Substitutions in an antibody Fv against a cupin domain-containing protein

The target, a cupin domain-containing protein from Flavobacteriales: MIRYNQLDSLHDSTKSLSVNVLFEGKEGVTRSLQINKDGILAEHITKTDAILICVTGEVVYEDEKNNLKTLKAGDFYKIEPQVKHWVKGIENSQLLLIK

The starting antibody Fv, numbered sequentially along each chain: VH: EVQLQQSGAELVKPGASVKLSCKASGYTFTRYEMHWVKQRPGRGLEWIGRIYPLVDNTKYNEKFKSKATLTVDKPSSTAYMQLSSLTSEDSAVYYCAREGYGGPGGMAYWGQGTTLTVSS VL: QAVVTQESALTTSPGETVTLTCRSSTGAGATGYYWNWVQEKPDHLFTGLIGGTSKRVPGVPARFSGSLIGNKAALTITGAQTEDEAIYFCALHYAGSSVFGGGTKLTVL

In silico complex, binder last:
């Protein structure tokens, strides 16, 4: 079976963290994130509402308000603006960040 | 206050195994990675590995992959490192160190160290 | 595997600004690279100073700061104090692993 447009093909599979624009619409942007096992998207802040979706794999989202969420394939989490957060890879993961 | 209390000094013979402990208090044990570090005089610091108690996920320095085994006991908030097939090269001070808040792989809080002497 | 190097020794005076640096054979600012700094004082007293390249550990004096300068990680002490005399280690963190530098002995005279 030939698969069309795969998220993992947007990234160098050897990189523990890789971020690319998947789609830029009129009002927002969707980014494709690769977080491999043991990779970390380090502490930062989003300025606007964002949704983080785990498409494949498993990650742990944590923020400064003591929220801690394990996200597996199909899980999503709404990231609060101006709240410091970070994401740790538990398994090799492909995610979407939608703003 | 974050505190890491390590087990006392060990004197052991070559070929034996030893299990060092690091009892954590002052924070939620499962939320932070625990690192283990080796220090020999004149040799600086060597990172051995780390364990993430939330999911029991481990990562090891390749040099120590066949030497060290990291485990945790969640009910007692205690991290363990077992060192096997001891030789004189394993004589060192060993530290546990907890990762920092919001920081990847940081070693913000350190135990007092456990001196291991391997003597023939 | 990355090789991390530091100055072996530096000397400063109270009130001076001093910068300690670390470099890696694989570069300092690659995506997913995070630098940590720790201080060792006599009798094996280790204290974390900086994690995530630039984030000060709570309780660490504000005179300590971390950054990237060029292709090096940097620990800057602004207004050095006599109690800052210590050995400082950096560590490069990537993909769950850390590599320490050899340590810099800072003398404050």
């Amino acid at each position: 079976m030939i698969r069309y447009n795969q998220l993992d093909s947007l990234h160098d599979s050897t990189k523990s963290l890789s971020v690319n624009v998947l789609f830029e619409g009129k009002e927002g942007v969707t980014r494709s994130l690769q977080i491999n096992k043991d990779g970390i998207l380090a502490e930062h802040i989003t300025k606007t509402d964002a949704i983080l979706i785990c498409v494949t794999g498993e990650v742990v989202y944590e923020d400064e308000k003591n929220n801690l969420k394990t996200l597996k394939a199909g899980d999503f989490y709404k990231i609060e603006p101006q709240v410091k957060h970070w994401v740790k890879g538990i398994e090799n993961s492909q995610l979407l960040l939608i703003k | 206050e974050v505190q890491l209390q390590q087990s006392g000094a060990e004197l052991v013979k070559p070929g034996a195994s030893v299990k060092l402990s690091c009892k954590a208090s002052g924070y939620t044990f499962t939320r932070y990675e625990m690192h283990w570090v080796k220090q020999r005089p004149g040799r600086g610091l060597e990172w051995i590995g780390r364990i993430y108690p939330l999911v029991d996920n481990t990562k090891y320095n390749e040099k120590f992959k066949s030497k060290a085994t990291l485990t945790v006991d969640k009910p007692s908030s205690t991290a363990y490192m077992q060192l096997s097939s001891l030789t004189s090269e394993d004589s060192a001070v060993y530290y546990c160190a907890r990762e920092g808040y919001g920081g990847p792989g940081g070693m913000a809080y350190w135990g007092q160290g456990t001196t291991l002497t391997v003597s023939s | 595997q990355a090789v991390v190097t530091q100055e072996s020794a530096l000397t400063t005076s109270p009130g001076e600004t001093v910068t300690l640096t670390c470099r890696s054979s694989t570069g300092a600012g690659a995506t997913g690279y995070y630098w940590n700094w720790v201080q060792e004082k006599p009798d094996h007293l280790f204290t974390g100073l900086i994690g995530g390249t630039s984030k000060r550990v709570p309780g660490v004096p504000a005179r300590f700061s971390g950054s990237l300068i060029g292709n090096k990680a940097a620990l800057t002490i602004t207004g050095a104090q006599t109690e800052d005399e210590a050995i400082y280690f950096c560590a490069l963190h990537y993909a769950g692993s850390s590599v320490f530098g050899g340590g810099t002995k800072l003398t404050v005279l």

All structures and outcomes here are computational predictions, with no laboratory measurement behind them.

1. How does heavy-chain N57T + light-chain Y94S compare with the starting antibody, the initial working design? It is predicted to bind worse and is set aside. In CDR-H2, N57 hydrogen-bonds to target D38, whereas threonine only grazes target I90. In CDR-L3, Y94 rests against target S16 and hydrogen-bonds to its backbone, while serine keeps no lasting contact. Light-chain Y34 also loses its hydrogen bond to the backbone of target A42. Either substitution could be responsible.

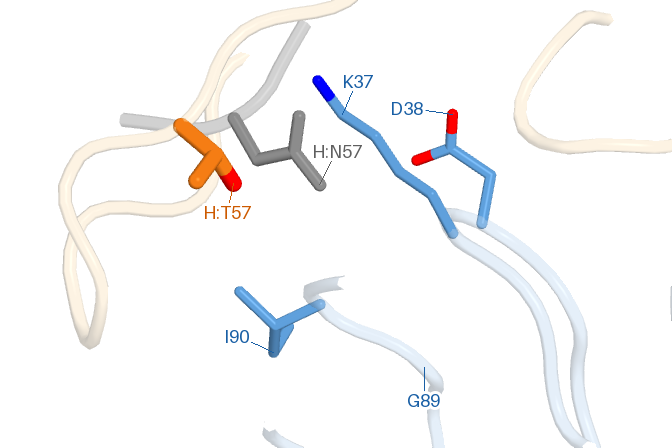
Heavy-chain N57T near target K37, D38 and I90, with the old side chain in gray, the new one in orange and target residues in blue. The close-ups each come from a single predicted structure, whose polar contacts are dashed; the description keeps to bonds found in a majority of the models.

2. What happens with heavy-chain P104A + light-chain G96L? The pair ranks far worse and is dropped. P104 in CDR-H3 sits against target A42, and G96 in CDR-L3 forms a backbone-to-backbone hydrogen bond with target D38. The variant cannot be placed reliably on the target, so its contacts are unknown. Alanine may loosen a loop that proline stiffens, or leucine may crowd a close backbone approach.

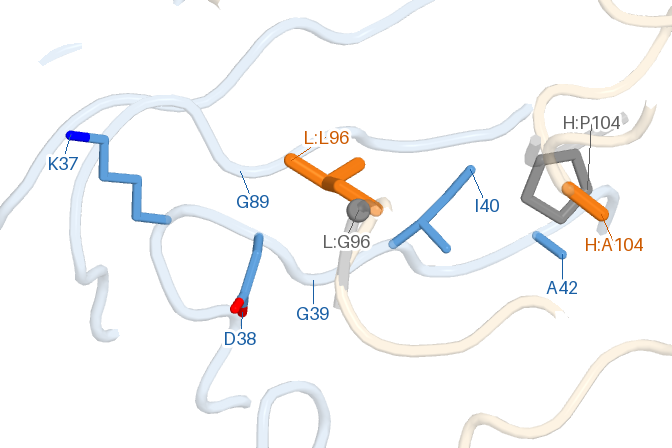
Light-chain G96L and heavy-chain P104A, with target D38, I40 and A42.

3. How does heavy-chain L54P + G102V fare? Predicted affinity is far lower, and the working design stands. L54 in CDR-H2 covers the hydrophobic strand residues V60 and L68 of the target, while G102 in CDR-H3 only brushes target E43 and W86. No dependable complex emerges for the variant. Both substitutions restrict the backbone, so either loop might lose its fit.

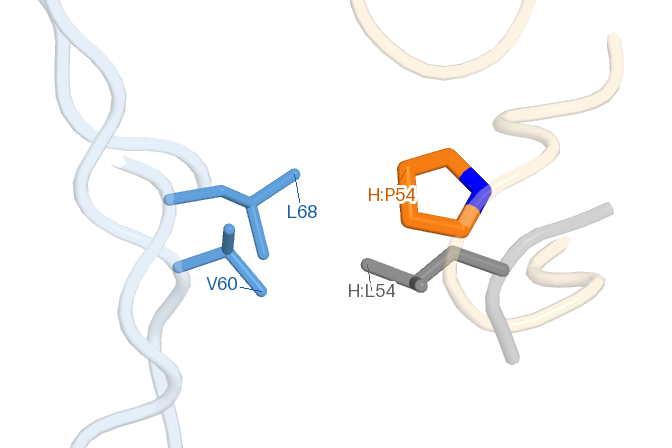
Heavy-chain L54P beside target V60 and L68.

4. What does heavy-chain Y101S do? The variant is predicted to bind far worse and is discarded. Y101 in CDR-H3 lies against target E64 and W86, offering a broad aromatic surface to the tryptophan. With serine, the model finds no convincing way to dock the antibody. A small hydroxyl side chain probably cannot replace the surface that the ring buries.

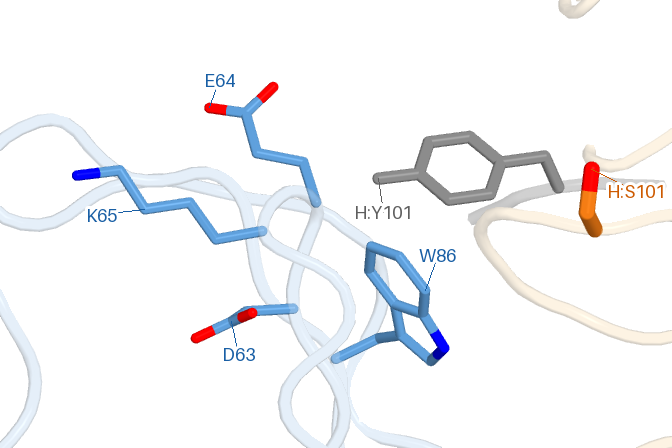
Heavy-chain Y101S near target E64 and W86.

5. Where does heavy-chain L54P rank by itself? It ranks worse and is not kept. Proline still touches target L68 but loses V60. Heavy-chain Y52 picks up V60 and a hydrogen bond to target E62, while heavy-chain R31 loses its salt bridge to E62. Leucine's reach seems to suit this hydrophobic patch better. The decline is milder than in round 3, suggesting that G102V adds a cost there.

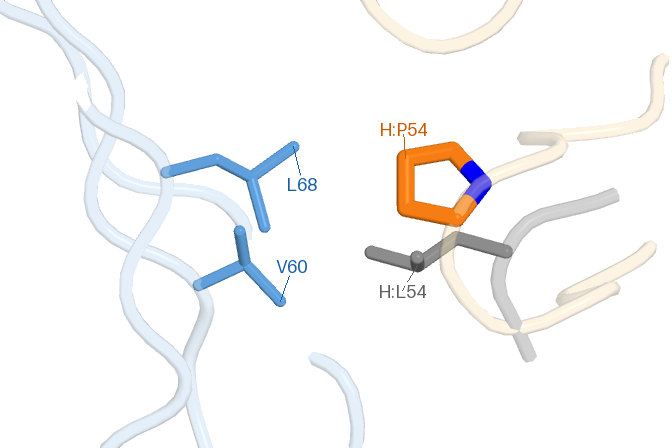
Heavy-chain L54P with target V60 and L68.

6. What follows from heavy-chain R50I + G105R? Predicted affinity falls steeply, so neither is retained. R50 in CDR-H2 forms a salt bridge with target D38, which isoleucine cannot make. G105 in CDR-H3 has no persistent target contact, and arginine adds bulk and charge there. The variant's placement is too uncertain to show whether the lost charge pair or crowding matters more.

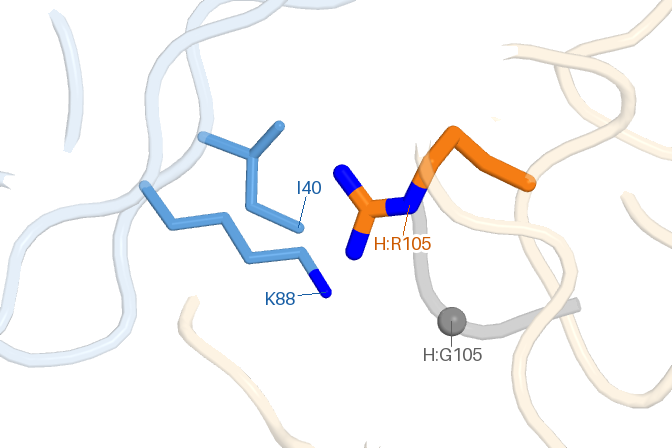
Heavy-chain G105R overlaid on the earlier design's pose, with target I40 and K88.

7. How does heavy-chain R50P + light-chain Y94I compare? It ranks far worse, leaving the working design unchanged. Proline removes the charge that pairs with target D38, and isoleucine lacks the hydrogen-bonding ability that tyrosine uses at the backbone of target S16. No trustworthy binding arrangement is found, and this round cannot divide the cost between the substitutions.

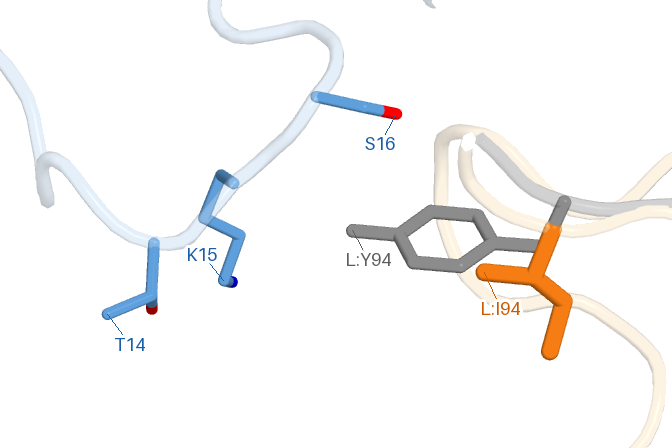
Light-chain Y94I overlaid on the earlier design's pose, beside target T14, K15 and S16.

8. What is the effect of heavy-chain Y101P? The antibody is predicted to bind far worse, and tyrosine stays. Proline's small ring is unlikely to span the surface that tyrosine covers on target E64 and W86, and it may also bend CDR-H3. As with serine, the docking becomes unreliable, pointing to the missing aromatic side chain as a shared cause.

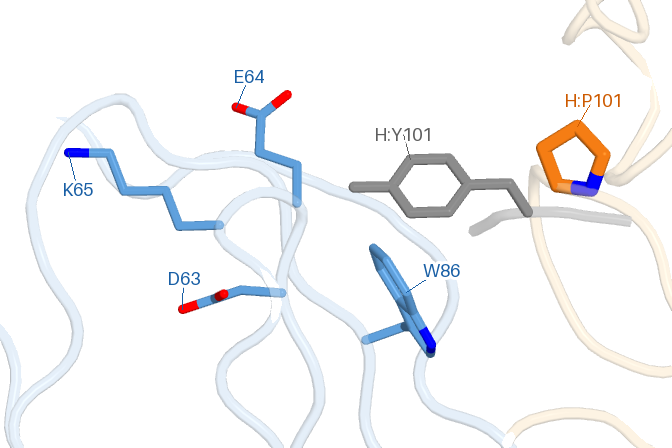
Heavy-chain Y101P overlaid on the earlier design's pose, near target E64 and W86.

9. How does heavy-chain R31H fare? Predicted affinity is much lower, and the substitution is dropped. R31 in CDR-H1 forms a salt bridge with target E62, hydrogen-bonds to the backbone of target N66, and lies along N66 and L68. The histidine variant settles into no credible complex. Being shorter and mostly uncharged at neutral pH, histidine probably cannot fill these roles.

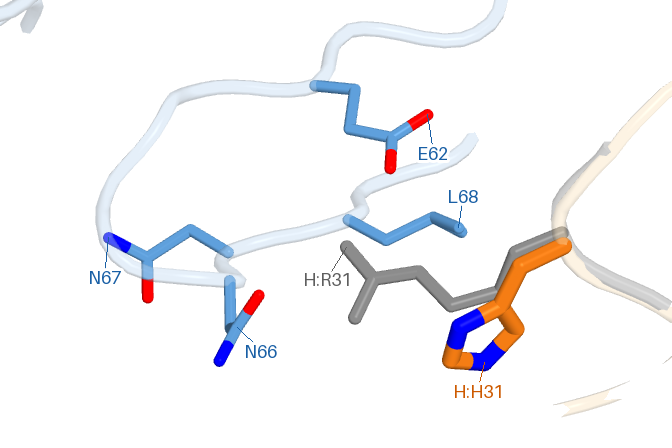
Heavy-chain R31H overlaid on the earlier design's pose, with target E62, N66 and L68.

10. What happens with heavy-chain R31L + P104L? The combination ranks far worse and is set aside. At position 31, leucine might still touch target L68, but its side chain offers nothing polar to target E62 or N66. At position 104, it replaces the compact ring against target A42 with a larger, mobile group. With the variant's placement uncertain, neither explanation can be singled out.

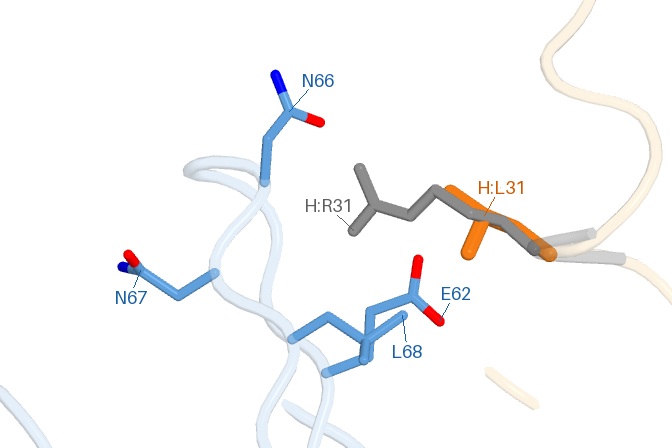
Heavy-chain R31L beside target E62, N66 and L68.

11. What does light-chain Y34V do? It is predicted to bind worse, so the working design keeps tyrosine. Y34 in CDR-L1 nestles against target I40 and A42 and hydrogen-bonds to the backbone of both. Valine makes only a glancing contact with A42. It is hydrophobic, but apparently too short to cover this stretch, and it has no hydroxyl.

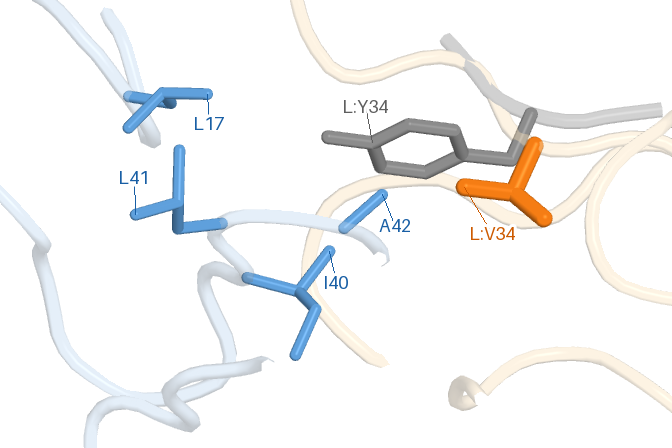
Light-chain Y34V near target I40 and A42.

12. Where does heavy-chain R31G rank? It ranks far worse and is discarded. Glycine removes the whole side chain that meets target E62, N66 and L68, and no reliable complex is predicted. Since histidine and glycine each fare so poorly alone, arginine's combination of length, charge and hydrogen bonding is the likely requirement.

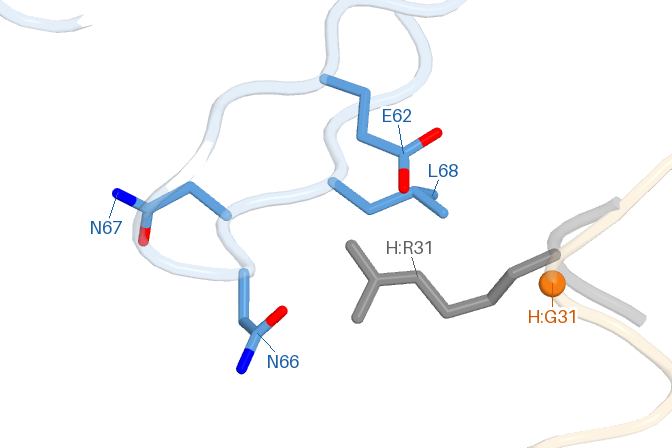
Heavy-chain R31G overlaid on the earlier design's pose, near target E62, N66 and L68.

13. How does heavy-chain L54G + N57F compare? Predicted affinity drops sharply, and neither is carried forward. Glycine takes away the side chain covering target V60 and L68, while phenylalanine puts a bulky nonpolar ring where asparagine hydrogen-bonds to target D38. The model cannot position this variant with any certainty, and either change to CDR-H2 could account for that.

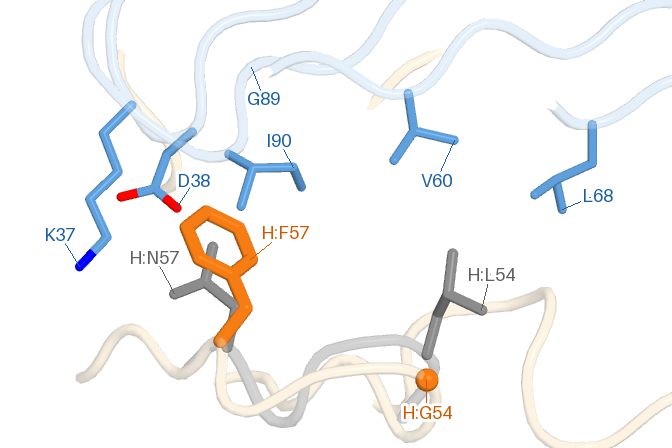
Heavy-chain N57F and L54G overlaid on the earlier design's pose, with target D38, V60, L68 and I90.

14. What follows from heavy-chain Y101L + light-chain Y94A? The pair is predicted to bind far worse, and the working design stands. Leucine offers no flat aromatic face to target W86, and alanine is unlikely to reach target S16. The docking is again unreliable. This fits the earlier results at heavy-chain 101, although the second substitution prevents a verdict on leucine itself.

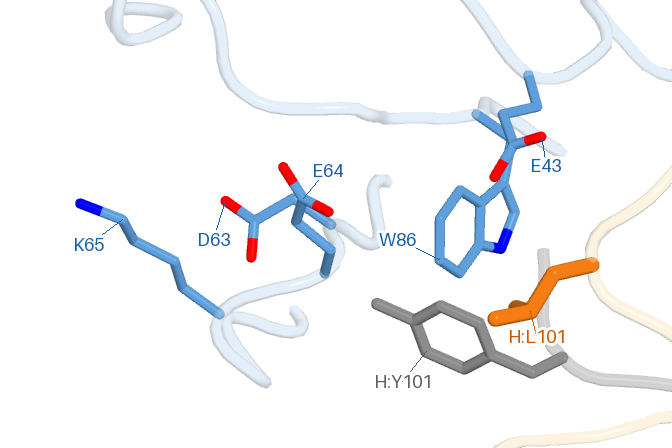
Heavy-chain Y101L near target E43, E64 and W86.

15. What is the effect of light-chain H93G? The variant ranks better and becomes the working design. H93 in CDR-L3 only skims target I40, and glycine makes no steady contact. Elsewhere, the backbone of heavy-chain G103 gains hydrogen bonds to target E43, including to its backbone. Meanwhile heavy-chain R31 no longer lies against target N66, heavy-chain Y101 leaves target E64, and light-chain Y34 loses its hydrogen bond to target I40. The benefit looks indirect: removing histidine may give CDR-H3 room to settle against the target's E43 loop.

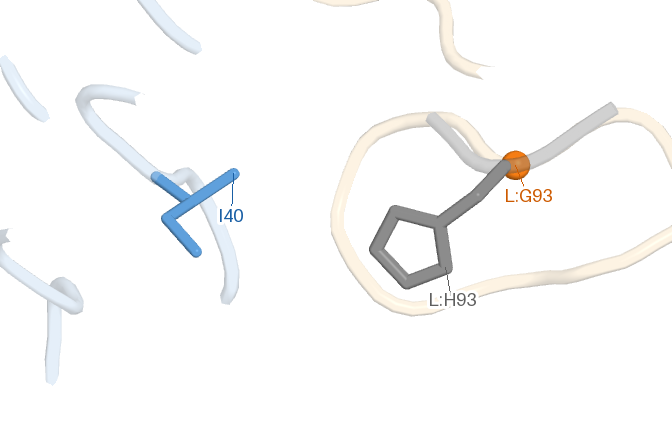
Light-chain H93G beside target I40.

16. How does heavy-chain R50P fare in the design carrying light-chain H93G? Predicted affinity is far lower, so arginine stays. Proline cannot form the salt bridge to target D38, and the variant has no dependable docked structure. Every replacement tried here removes the positive charge and ranks far worse, which suggests that the charge pair matters, though proline may also distort the antibody's backbone.

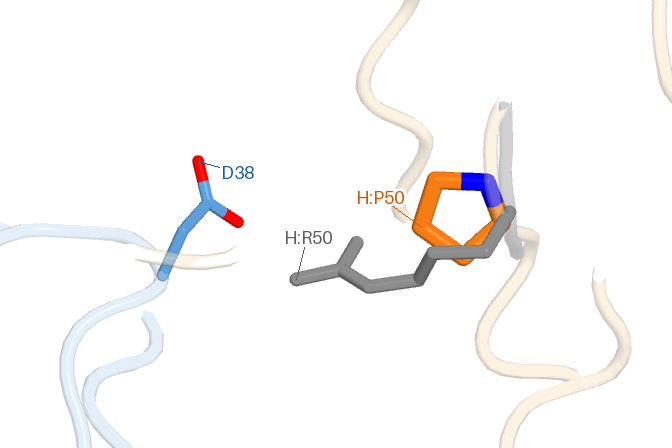
Heavy-chain R50P overlaid on the earlier design's pose, with target D38.

17. What happens with heavy-chain N57S + G103A? The pair is predicted to bind better, and both join the working design. A103 keeps the backbone hydrogen bonds to target E43 and adds a methyl group against target W86. N57, which by now hydrogen-bonds to target K37 and D38, gives way to a serine that only lightly touches these residues and I90. Heavy-chain K59 also loses its salt bridge to D38. The added nonpolar contact plausibly outweighs these losses, but neither substitution is tested alone.

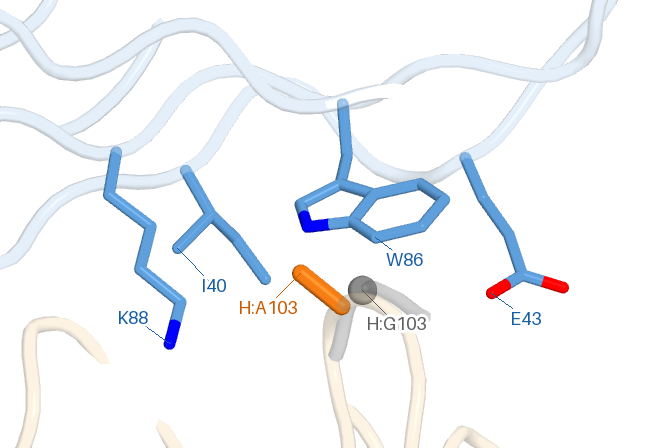
Heavy-chain G103A with target I40, E43, W86 and K88.

18. How does heavy-chain L54N + light-chain Y94L compare? It ranks far worse and is not kept. Asparagine leaves target V60 and L68 and just grazes target T70, while leucine loses tyrosine's hold on target S16. The antibody shifts on the target, separating heavy-chain Y52 from target K88 and heavy-chain P104 from target A42. A polar amide probably suits the hydrophobic patch poorly, but the light-chain substitution may contribute too.

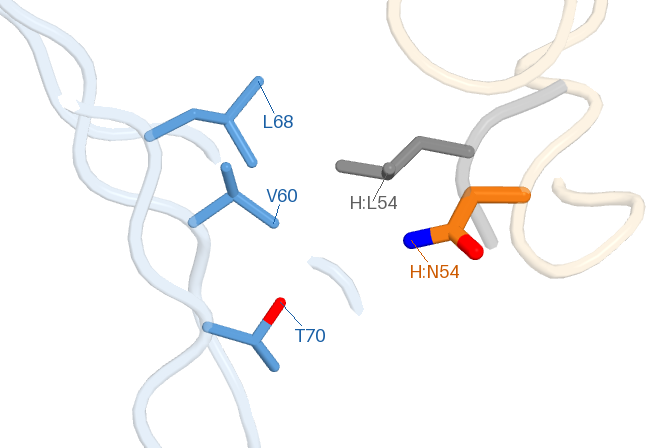
Heavy-chain L54N near target V60, L68 and T70.

The best design overall comes from round 17 and carries light-chain H93G with heavy-chain N57S + G103A. It is predicted to bind far better than the starting antibody, and its interface is modelled with confidence.

The final design: VH: EVQLQQSGAELVKPGASVKLSCKASGYTFTRYEMHWVKQRPGRGLEWIGRIYPLVDSTKYNEKFKSKATLTVDKPSSTAYMQLSSLTSEDSAVYYCAREGYGAPGGMAYWGQGTTLTVSS VL: QAVVTQESALTTSPGETVTLTCRSSTGAGATGYYWNWVQEKPDHLFTGLIGGTSKRVPGVPARFSGSLIGNKAALTITGAQTEDEAIYFCALGYAGSSVFGGGTKLTVL

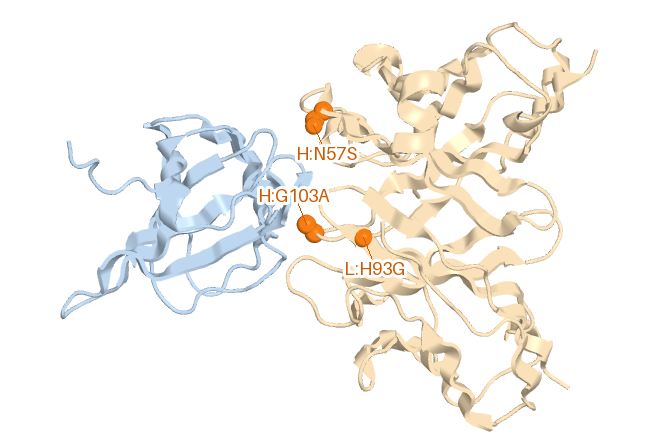
The whole final complex, with the target in pale blue, the antibody in pale orange and side chains that differ from the start as orange spheres.

What does this target want from a binder? The predictions favor complementary charges around a few nonpolar patches. On the heavy chain, that means arginine at 31 for target E62 and the N66 backbone, arginine at 50 for target D38, an aromatic ring at 101 against target W86, and a hydrophobic side chain such as leucine at 54 over target V60 and L68. On the light chain, they favor tyrosine at 34 against target I40 and A42. Single substitutions support each of these preferences.

Light-chain Y94 at target S16, light-chain G96 at target D38 and heavy-chain P104 at target I40 and A42 also look worth keeping, though they are changed only in pairs. The salt bridges from heavy-chain E33 and E99 to target K88, and from light-chain K55 to target E43, persist but go untested, as does heavy-chain Y52 against target K88 and I90.

The predicted gains come with small residues: glycine at light-chain 93, and serine at heavy-chain 57 together with alanine at heavy-chain 103, whose backbone meets target E43. The predictions argue against removing either arginine's charge, shrinking the tyrosines at heavy-chain 101 and light-chain 34, or placing proline at heavy-chain 50, 54 or 101.